The target was a SUI1 domain-containing protein from leotiomyceta.

Target sequence: MSIENLKTHDPFAEADEDTGETKQAQNYIHIRIQQRNGRKTLTTVQGLPKKFDQKKILKVIKKKFACNGTIVSDTDMGEVIQLQGDQRKDVQHFLTDKEGLELSPKSIKVHGF

Starting antibody Fv, with heavy (HC) and light (LC) chains each numbered sequentially: VH: QVQLQESGPGLVKPSETLSLTCTVSGFSLTSYNHHWVRQAPGKGLEWLGVINSIGNTNYNTPFTSRLTISVDTSKNQFSLKLSSVTAADTAVYYCARSDIGPFDHWGQGTLVTVSS VL: EIVLTQSPDFQSVTPKEKVTITCRASQSVDDDLHWYQQKPDQSPKLLIKHATTLQSGIPSRFSGSGSGTDFTLTINSLEAEDAATYYCQQDDNWPYTFGQGTKLEIK

Here is the predicted structure of the unmutated complex.
């Protein structure tokens, strides 16, 4: 599976993303950590641009980070990637890296550091 | 000319630590995931674990308390340590690489025997 | 963890015949299923990646099919050099797992 195949071919998803413009609060990608049952740490990734296919991204991330994960739906936040463990640095690197998604660091918020 | 080569002692005493090194050439350790796989005599392949380019590891469930995989990019090496070995750990040990696909290159394997 | 069950465990086959080996996953692995050949005293060699894609340098008599839970490796005209043990392997989820292997011998 190639990194360049991570984008959706839905033209409406790309058009929606270009509308309304820069630096709105809803344009941030939020990387958070949370614990369940006090024993397990999860990393969540919320707000990925709609031009990306989240299922394909999750498959690549699981292999690159050597971790398991899933996509969950939230009524307020939409689809959210959940990863086992504290993957905040790895996610941030993947989102910004030239061989990853090449997103601007300015569009990413990492919580709990 | 991608190459991986296992090295280390071929005989380890019970209760001691099995230690192996995989030396690589023809590719950068920072671009791939690095795996150990073993095969007991006459048996099938068993995946042991992985270390990625950033140092994250994932170990097969039976080995989580005994297995350590590490990487030294300055030496083009990654290593395996398996503590508290028994005769059941006698096997041929392979190192292998992957990117986001299958194991495309393997070392030649090294037999490790656990015996008094 | 995802269990891969191969069938048959062992098969004795006449040269030039068609050979079919199956691999069944305990849950869907999409196309993240790969096939390896291992000859005696050698390292495994990748044959088929992502269920259906022939690895470079592998003879075209080998092919793979399937997706989800049911996968097949086919050798369309068996050659003597194909006597080996064949393994399926999934990388859909950690831990990675192998099938138990299928040993092919030449009659």
């Amino acid at each position: 599976m190639s990194i360049e195949n991570l984008k959706t071919h839905d033209p409406f998803a790309e058009a929606d993303e270009d509308t309304g413009e820069t630096k709105q609060a809803q344009n941030y990608i939020h990387i958070r950590i949370q614990q369940r049952n006090g024993r397990k740490t999860l990393t969540t990734v919320q707000g990925l641009p709609k031009k990306f296919d989240q299922k394909k991204i999750l498959k690549v991330i699981k292999k690159k980070f050597a971790c398991n994960g899933t996509i969950v739906s939230d009524t307020d936040m939409g689809e959210v990637i959940q990863l086992q463990g504290d993957q905040r640095k790895d996610v941030q690197h993947f989102l910004t890296d030239k061989e990853g998604l090449e997103l601007s660091p300015k569009s990413i918020k990492v919580h709990g550091f | 000319q991608v190459q991986l080569q296992e090295s280390g002692p071929g005989l380890v005493k019970p209760s001691e630590t099995l230690s192996l090194t995989c030396t690589v050439s023809g590719f950068s350790l920072t671009s791939y995931n690095h795996h150990w796989v073993r095969q007991a005599p006459g048996k099938g392949l068993e995946w042991l674990g992985v270390i990625n380019s950033i140092g994250n590891t994932n170990y097969n469930t039976p080995f989580t308390s005994r297995l350590t995989i590490s990487v030294d990019t300055s030496k083009n090496q990654f290593s395996l340590k398996l503590s508290s070995v028994t005769a059941a750990d006698t096997a041929v040990y392979y190192c292998a690489r992957s990117d986001i696909g299958p194991f495309d290159h393997w070392g030649q394997g090294t037999l490790v025997t656990v015996s008094s | 963890e995802i269990v891969l069950t191969q069938s048959p465990d062992f098969q004795s086959v006449t040269p030039k015949e068609k050979v079919t080996i199956t691999c069944r996953a305990s849950q869907s692995v999409d196309d993240d299923l790969h096939w390896y050949q291992q000859k005696p005293d050698q390292s495994p060699k990748l044959l088929i990646k992502h269920a259906t894609t022939l690895q470079s340098g592998i003879p075209s008599r080998f092919s793979g099919s399937g997706s989800g839970t049911d996968f097949t490796l086919t050798i369309n005209s068996l050659e003597a050099e194909d006597a080996a043990t064949y393994y399926c392997q999934q990388d859909d989820n950690w831990p990675y797992t192998f099938g138990q292997g299928t040993k092919l011998e030449i009659k």

Nothing was measured in a laboratory: every structure and outcome was a computational prediction.

## Step 1: HC 52 and LC 30

The substitutions HC N52->D/LC D30->E ranked lower than the starting design, which remained the template, the best variant so far. In CDR-H2, HC N52 had hydrogen-bonded to the backbone of target K64. Aspartate lost that bond and placed a negative charge near target D90, a likely source of repulsion. In CDR-L1, LC E30 preserved the salt bridge to target K59. Elsewhere, hydrogen bonds to target K62 and K63 disappeared.

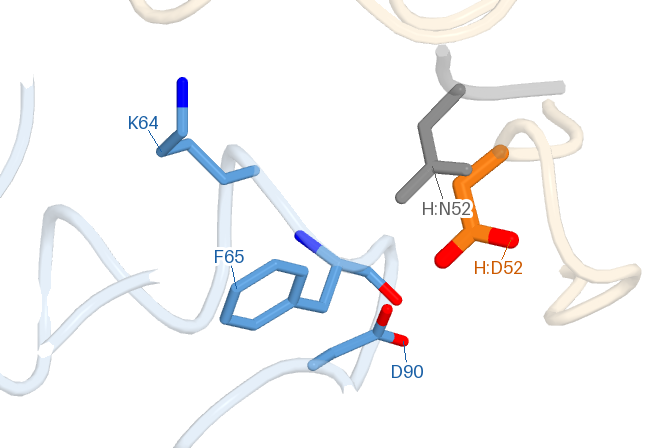
HC N52->D, with the old side chain in gray, the new one in orange, and target K64, F65 and D90 in blue. Only one of the repeated predictions is pictured each time, with dashes for its possible hydrogen bonds; only those that persist from model to model count as bonds in the text.

## Step 2: HC 58 and LC 94

HC N58->Q/LC W94->F ranked about level with the template and was not kept. In CDR-H2, HC Q58 rested against target A66 instead of bonding to its backbone. LC W94, in CDR-L3, had reached target K62, K63 and A66 through N68, whereas phenylalanine packed only against A66. New contacts between HC N52 and target F65 may have offset these losses.

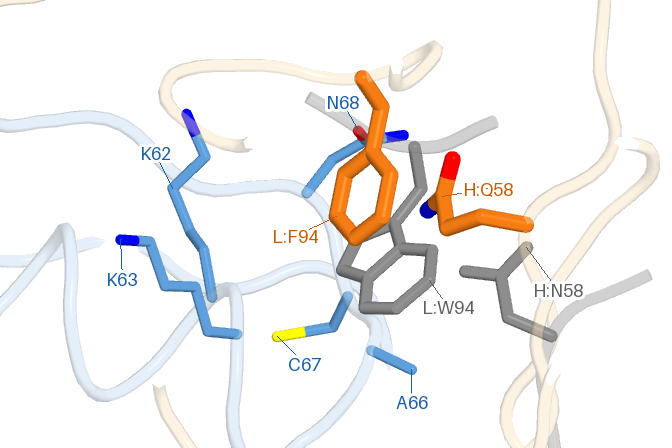
LC W94->F and HC N58->Q beside target K62, K63, A66, C67 and N68.

## Step 3: HC 52 and LC 93

With HC N52->L/LC N93->Q, the design ranked far lower. HC L52 lay against target K64, F65 and A66, but its hydrocarbon side chain could not replace asparagine's hydrogen bond. LC Q93, in CDR-L3, gave up a hydrogen bond to target K62 and only grazed N68. Packing against target K63, K64 and D90 also thinned elsewhere. A new salt bridge from LC D92 to target K62 evidently did not compensate.

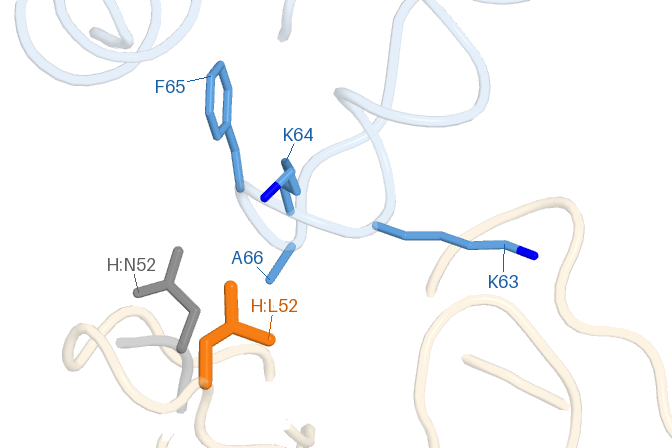
HC N52->L with target K63, K64, F65 and A66.

## Step 4: HC 100 and LC 91

HC I100->D/LC D91->Y ranked far below the template. In CDR-H3, HC I100 had nestled against target M1, V60, K63 and K64, while LC D91 in CDR-L3 had paired with the charge of target K63. The variant could not be placed reliably on the target, so its contacts were unknown. Removing both nonpolar packing and a countercharge around the same lysine was a plausible cause.

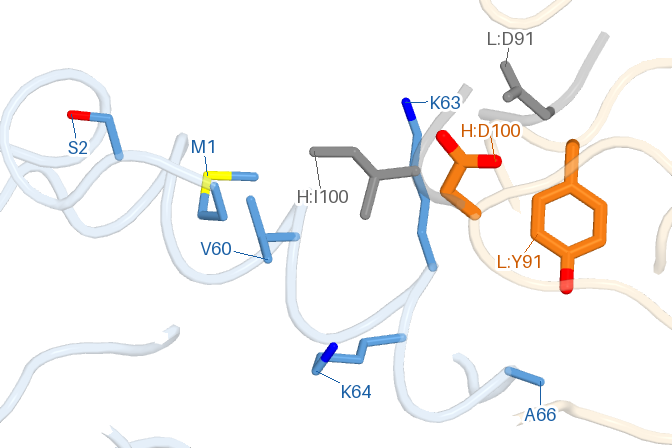
HC I100->D and LC D91->Y near target M1, V60, K63 and K64.

## Step 5: LC 94 and LC 96

The CDR-L3 pair LC W94->E/LC Y96->E ranked much lower. LC E94 still touched target A66, C67 and N68, but lacked tryptophan's bonds to the backbone of target K62 and C67. LC E96 made no lasting contact where tyrosine had brushed target K63, and the salt bridge from LC D30 to target K59 vanished. Despite the nearby lysines, neither glutamate formed a salt bridge, suggesting that negative charge needed precise placement.

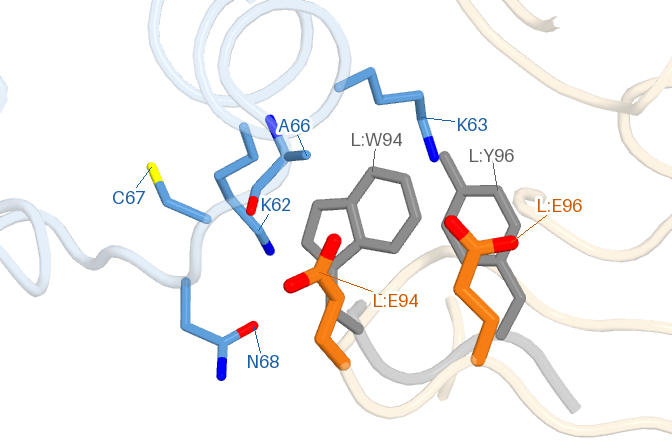
LC W94->E and LC Y96->E with target K62, K63, A66, C67 and N68.

## Step 6: LC 32 and LC 91

Introducing LC D32->W/LC D91->Y gave a variant that ranked far lower. LC D32, in CDR-L1, had formed salt bridges with target K59 and K63, and LC D91 with K63. Both aromatic replacements packed against target K63, and the tryptophan also reached M1 and K59, but neither could balance a positive charge. Added surface appeared to be a poor exchange for those ion pairs.

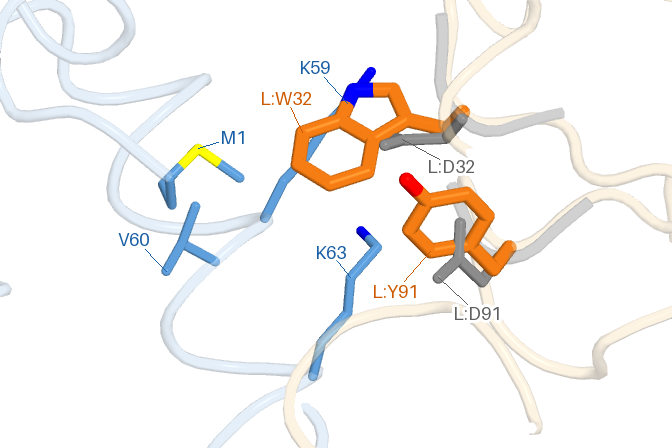
LC D32->W and LC D91->Y near target M1, K59 and K63, with the old binder laid onto the new pose.

## Step 7: HC 54 and LC 30

HC I54->L/LC D30->E left the rank essentially unchanged, and the starting design stayed the template. In CDR-H2, HC L54 leaned on target D90 as isoleucine had. The longer LC E30 reached target K55 as well as K59, with no evident benefit. Its tolerance here pointed to HC N52->D as the likelier cause of the drop in step 1.

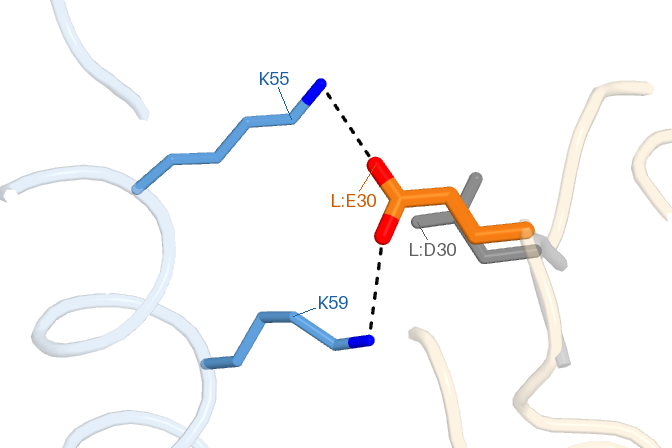
LC D30->E with target K55 and K59.

## Step 8: HC 33 and HC 52

HC N33->D/HC N52->F ranked far lower. HC N33, in CDR-H1, and HC N52 had hydrogen-bonded to the backbone of target K63 and K64, respectively. No dependable arrangement of the new complex emerged. Neither aspartate nor phenylalanine could donate a side-chain hydrogen bond, and the ring may have crowded the site, but both explanations remained conjecture.

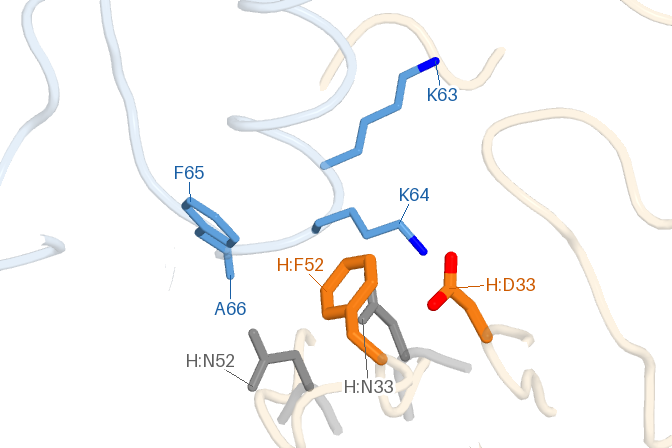
HC N52->F and HC N33->D beside target K63, K64, F65 and A66.

## Step 9: HC 31 and LC 96

HC S31->K/LC Y96->W ranked higher and became the template. In CDR-H1, HC S31 had lacked a stable partner, and lysine just reached target E99. LC W96 skimmed target K63 much as tyrosine had, while LC W94 lost its bond to the backbone of target C67. These contacts did not explain the gain, although attraction between HC K31 and target E99 may have contributed.

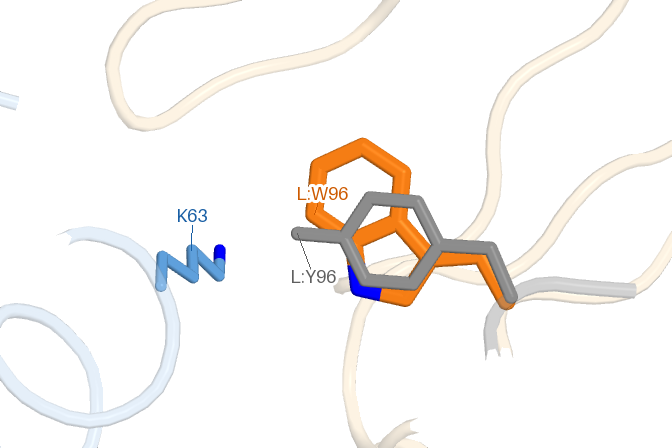
LC Y96->W next to target K63.

## Step 10: LC 32 and LC 93

Against the new template, LC D32->Q/LC N93->D ranked about the same and was set aside. LC Q32 replaced salt bridges to target K59 and K63 with a hydrogen bond to K63, and LC D31 lost its bridge to target K59. Meanwhile, LC D93 turned a marginal contact into a salt bridge with target K62. Charge pairing gained in one loop may have balanced that lost in the other.

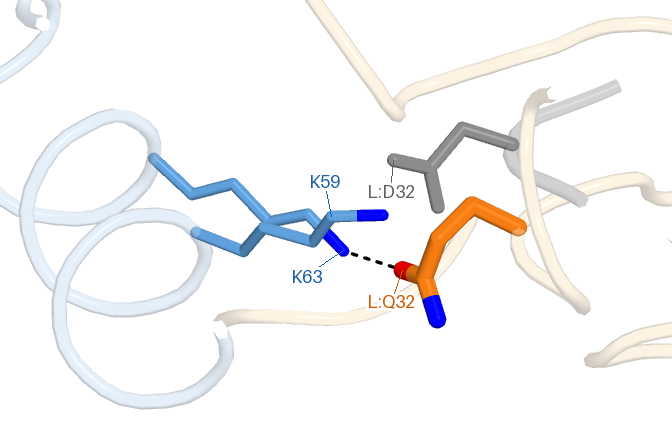
LC D32->Q with target K59 and K63.

## Step 11: HC 33 and LC 94

The pair HC N33->Q/LC W94->F ranked higher and was carried forward. HC Q33 packed against target K64 instead of bonding to the K63 backbone. LC F94 let go of target K62 and K63 but still covered A66, C67 and N68, keeping its backbone bond to N68. HC N56 also gained a hydrogen bond to target Q87. Since LC W94->F had brought no net gain in step 2, the benefit may have come from HC Q33 or the changed surroundings.

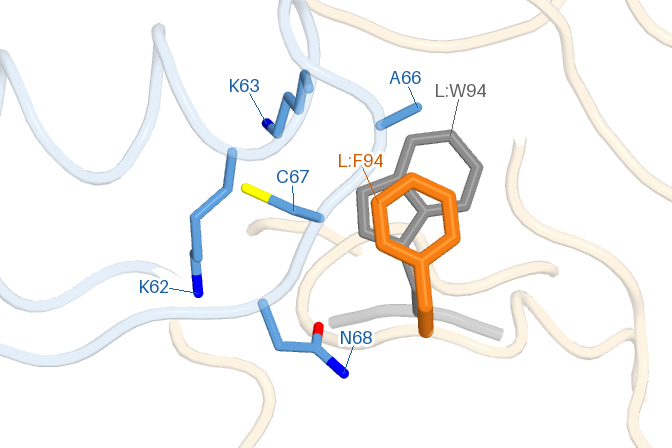
LC W94->F beside target K62, K63, A66, C67 and N68.

## Step 12: HC 52 and LC 94

HC N52->R/LC F94->N ranked far below the updated template. HC R52 traded the bond to the target K64 backbone for one to F65 and formed a salt bridge with target D90. LC N94 bonded to the target A66 backbone but no longer packed against N68. Elsewhere, LC D91 lost its salt bridge to target K63. The bulky arginine, the missing ring, or both probably disturbed contacts that mattered more than those gained.

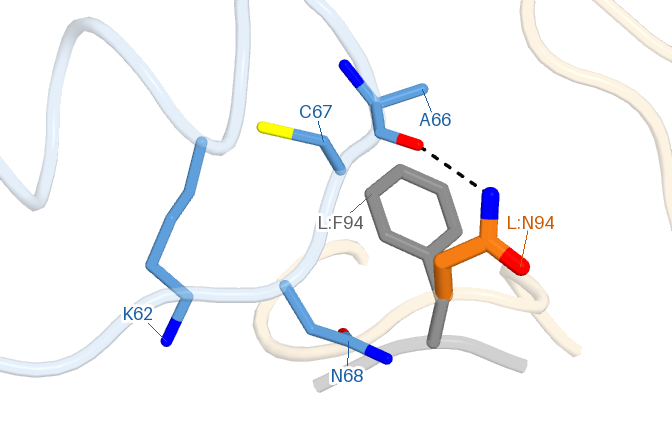
LC F94->N with target K62, A66, C67 and N68.

## Step 13: HC 54 and HC 58

The rank held roughly steady with HC I54->N/HC N58->V, so the template was retained. HC N54 hydrogen-bonded to target D90 where isoleucine had packed. HC V58 made the opposite trade, leaving the target A66 backbone to rest against C67. These CDR-H2 positions seemed to accept either polar or nonpolar contacts, though opposing effects could have cancelled.

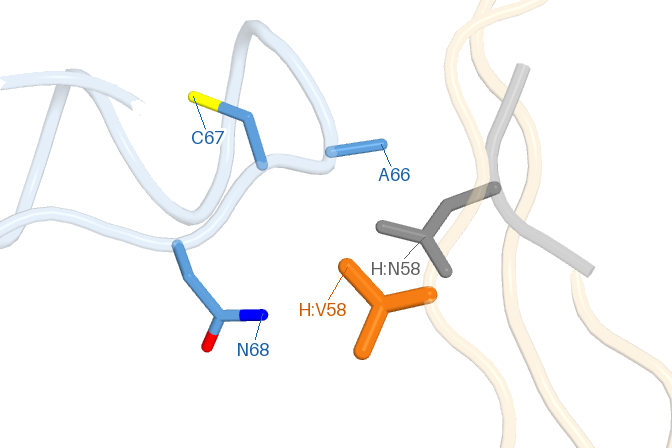
HC N58->V near target A66, C67 and N68.

## Step 14: HC 58 and LC 94

HC N58->R/LC F94->W ranked lower. HC R58 kept asparagine's contacts with target A66 and added a hydrogen bond to Q84, while LC W94 regained target K62 and K63. The visible loss was the bond from HC N56 to target Q87. The contacts offered no clear explanation, a reminder that a busier interface need not rank higher.

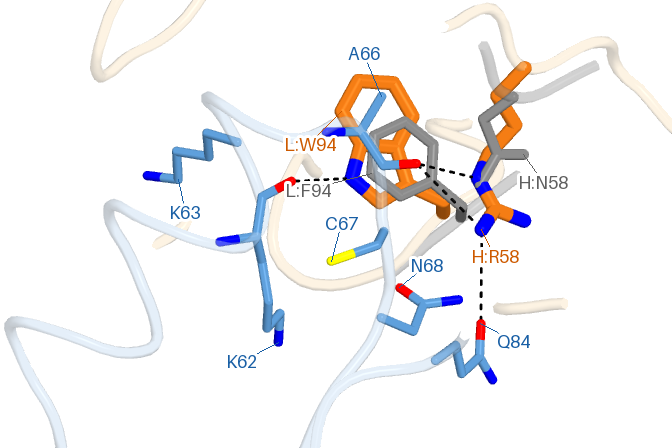
LC F94->W and HC N58->R with target K62, K63, A66, N68 and Q84.

## Step 15: HC 52 and HC 100

With HC N52->T/HC I100->L, the design ranked higher and replaced the template. HC T52 preserved the hydrogen bond to the target K64 backbone and added packing against K64 and A66. Its compact combination of hydroxyl and methyl groups plausibly suited a site where aspartate, leucine and arginine had each lost that bond. HC L100 shifted from target M1 and V60 to K63 while staying against K64, and HC I54 and HC N56 settled against target F65. Neither substitution could be credited alone.

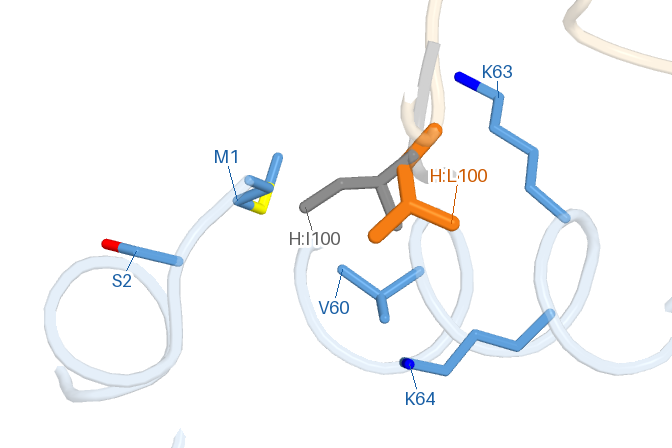
HC I100->L beside target M1, V60, K63 and K64.

## Step 16: LC 93 and LC 94

LC N93->D/LC F94->Y ranked on a par with the template and was not adopted. LC D93 turned a glancing contact with target N68 into a hydrogen bond. LC Y94 retained the ring's packing against target A66, C67 and N68 and added a bond to the K62 backbone. With an aromatic ring already in place, the extra hydrogen bonds appeared to add little.

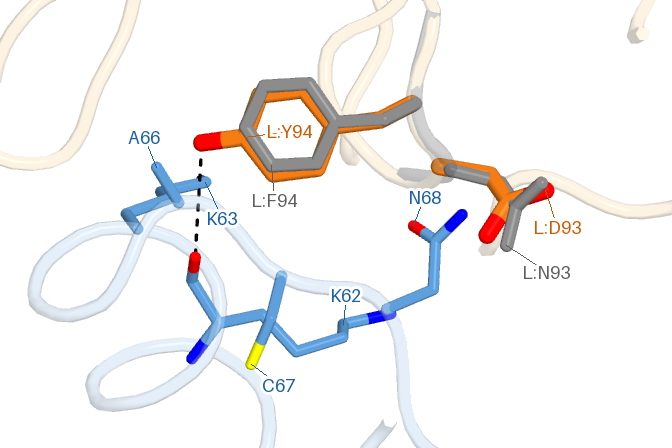
LC F94->Y and LC N93->D with target K62, K63, A66, C67 and N68.

## What the predictions favored

The best design was the template from step 15, carrying HC S31->K/N33->Q/N52->T/I100->L and LC W94->F/Y96->W. It ranked far higher than the start, and its interface was predicted with confidence.

Final sequence: VH: QVQLQESGPGLVKPSETLSLTCTVSGFSLTKYQHHWVRQAPGKGLEWLGVITSIGNTNYNTPFTSRLTISVDTSKNQFSLKLSSVTAADTAVYYCARSDLGPFDHWGQGTLVTVSS VL: EIVLTQSPDFQSVTPKEKVTITCRASQSVDDDLHWYQQKPDQSPKLLIKHATTLQSGIPSRFSGSGSGTDFTLTINSLEAEDAATYYCQQDDNFPWTFGQGTKLEIK

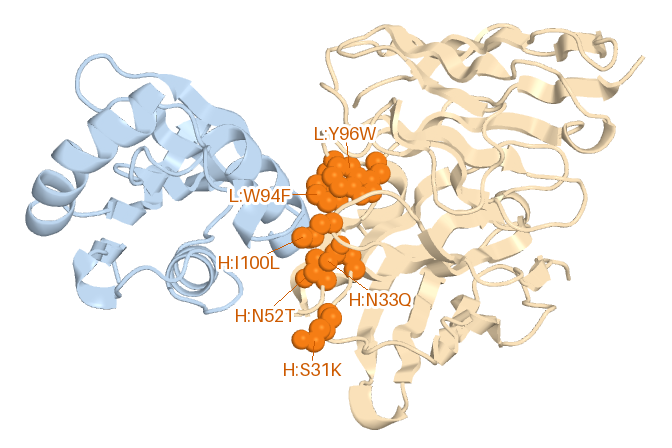
The final complex, with the target in pale blue, the binder in pale orange, and side chains that differ from the start as orange spheres.

The predictions favored acidic light-chain residues facing the target's helical lysines K55, K59, K62 and K63. LC D30, D31, D32, D91 and D92 supplied those salt bridges, while HC K31 paired with target E99. Nonpolar packing complemented the charges, with HC L100 against target K63 and K64 and LC W96 against K63.

Along target K64 to N68, the preferred designs had a small, neutral hydrogen-bond donor at HC 52 and an aromatic ring at LC 94. The best combined threonine and phenylalanine there with glutamine at HC 33. HC N56 and HC N58 bonded to the same stretch of target backbone, although HC 58, like HC 54, appeared to tolerate some variety.

Because substitutions came in pairs, the cautions were inferences. The predictions argued against charged or bulky residues at HC 52, nonaromatic polar residues at LC 94, tyrosine in place of LC D91, and new acids at HC 33, HC 100 or LC 96, however close the target's lysines lay.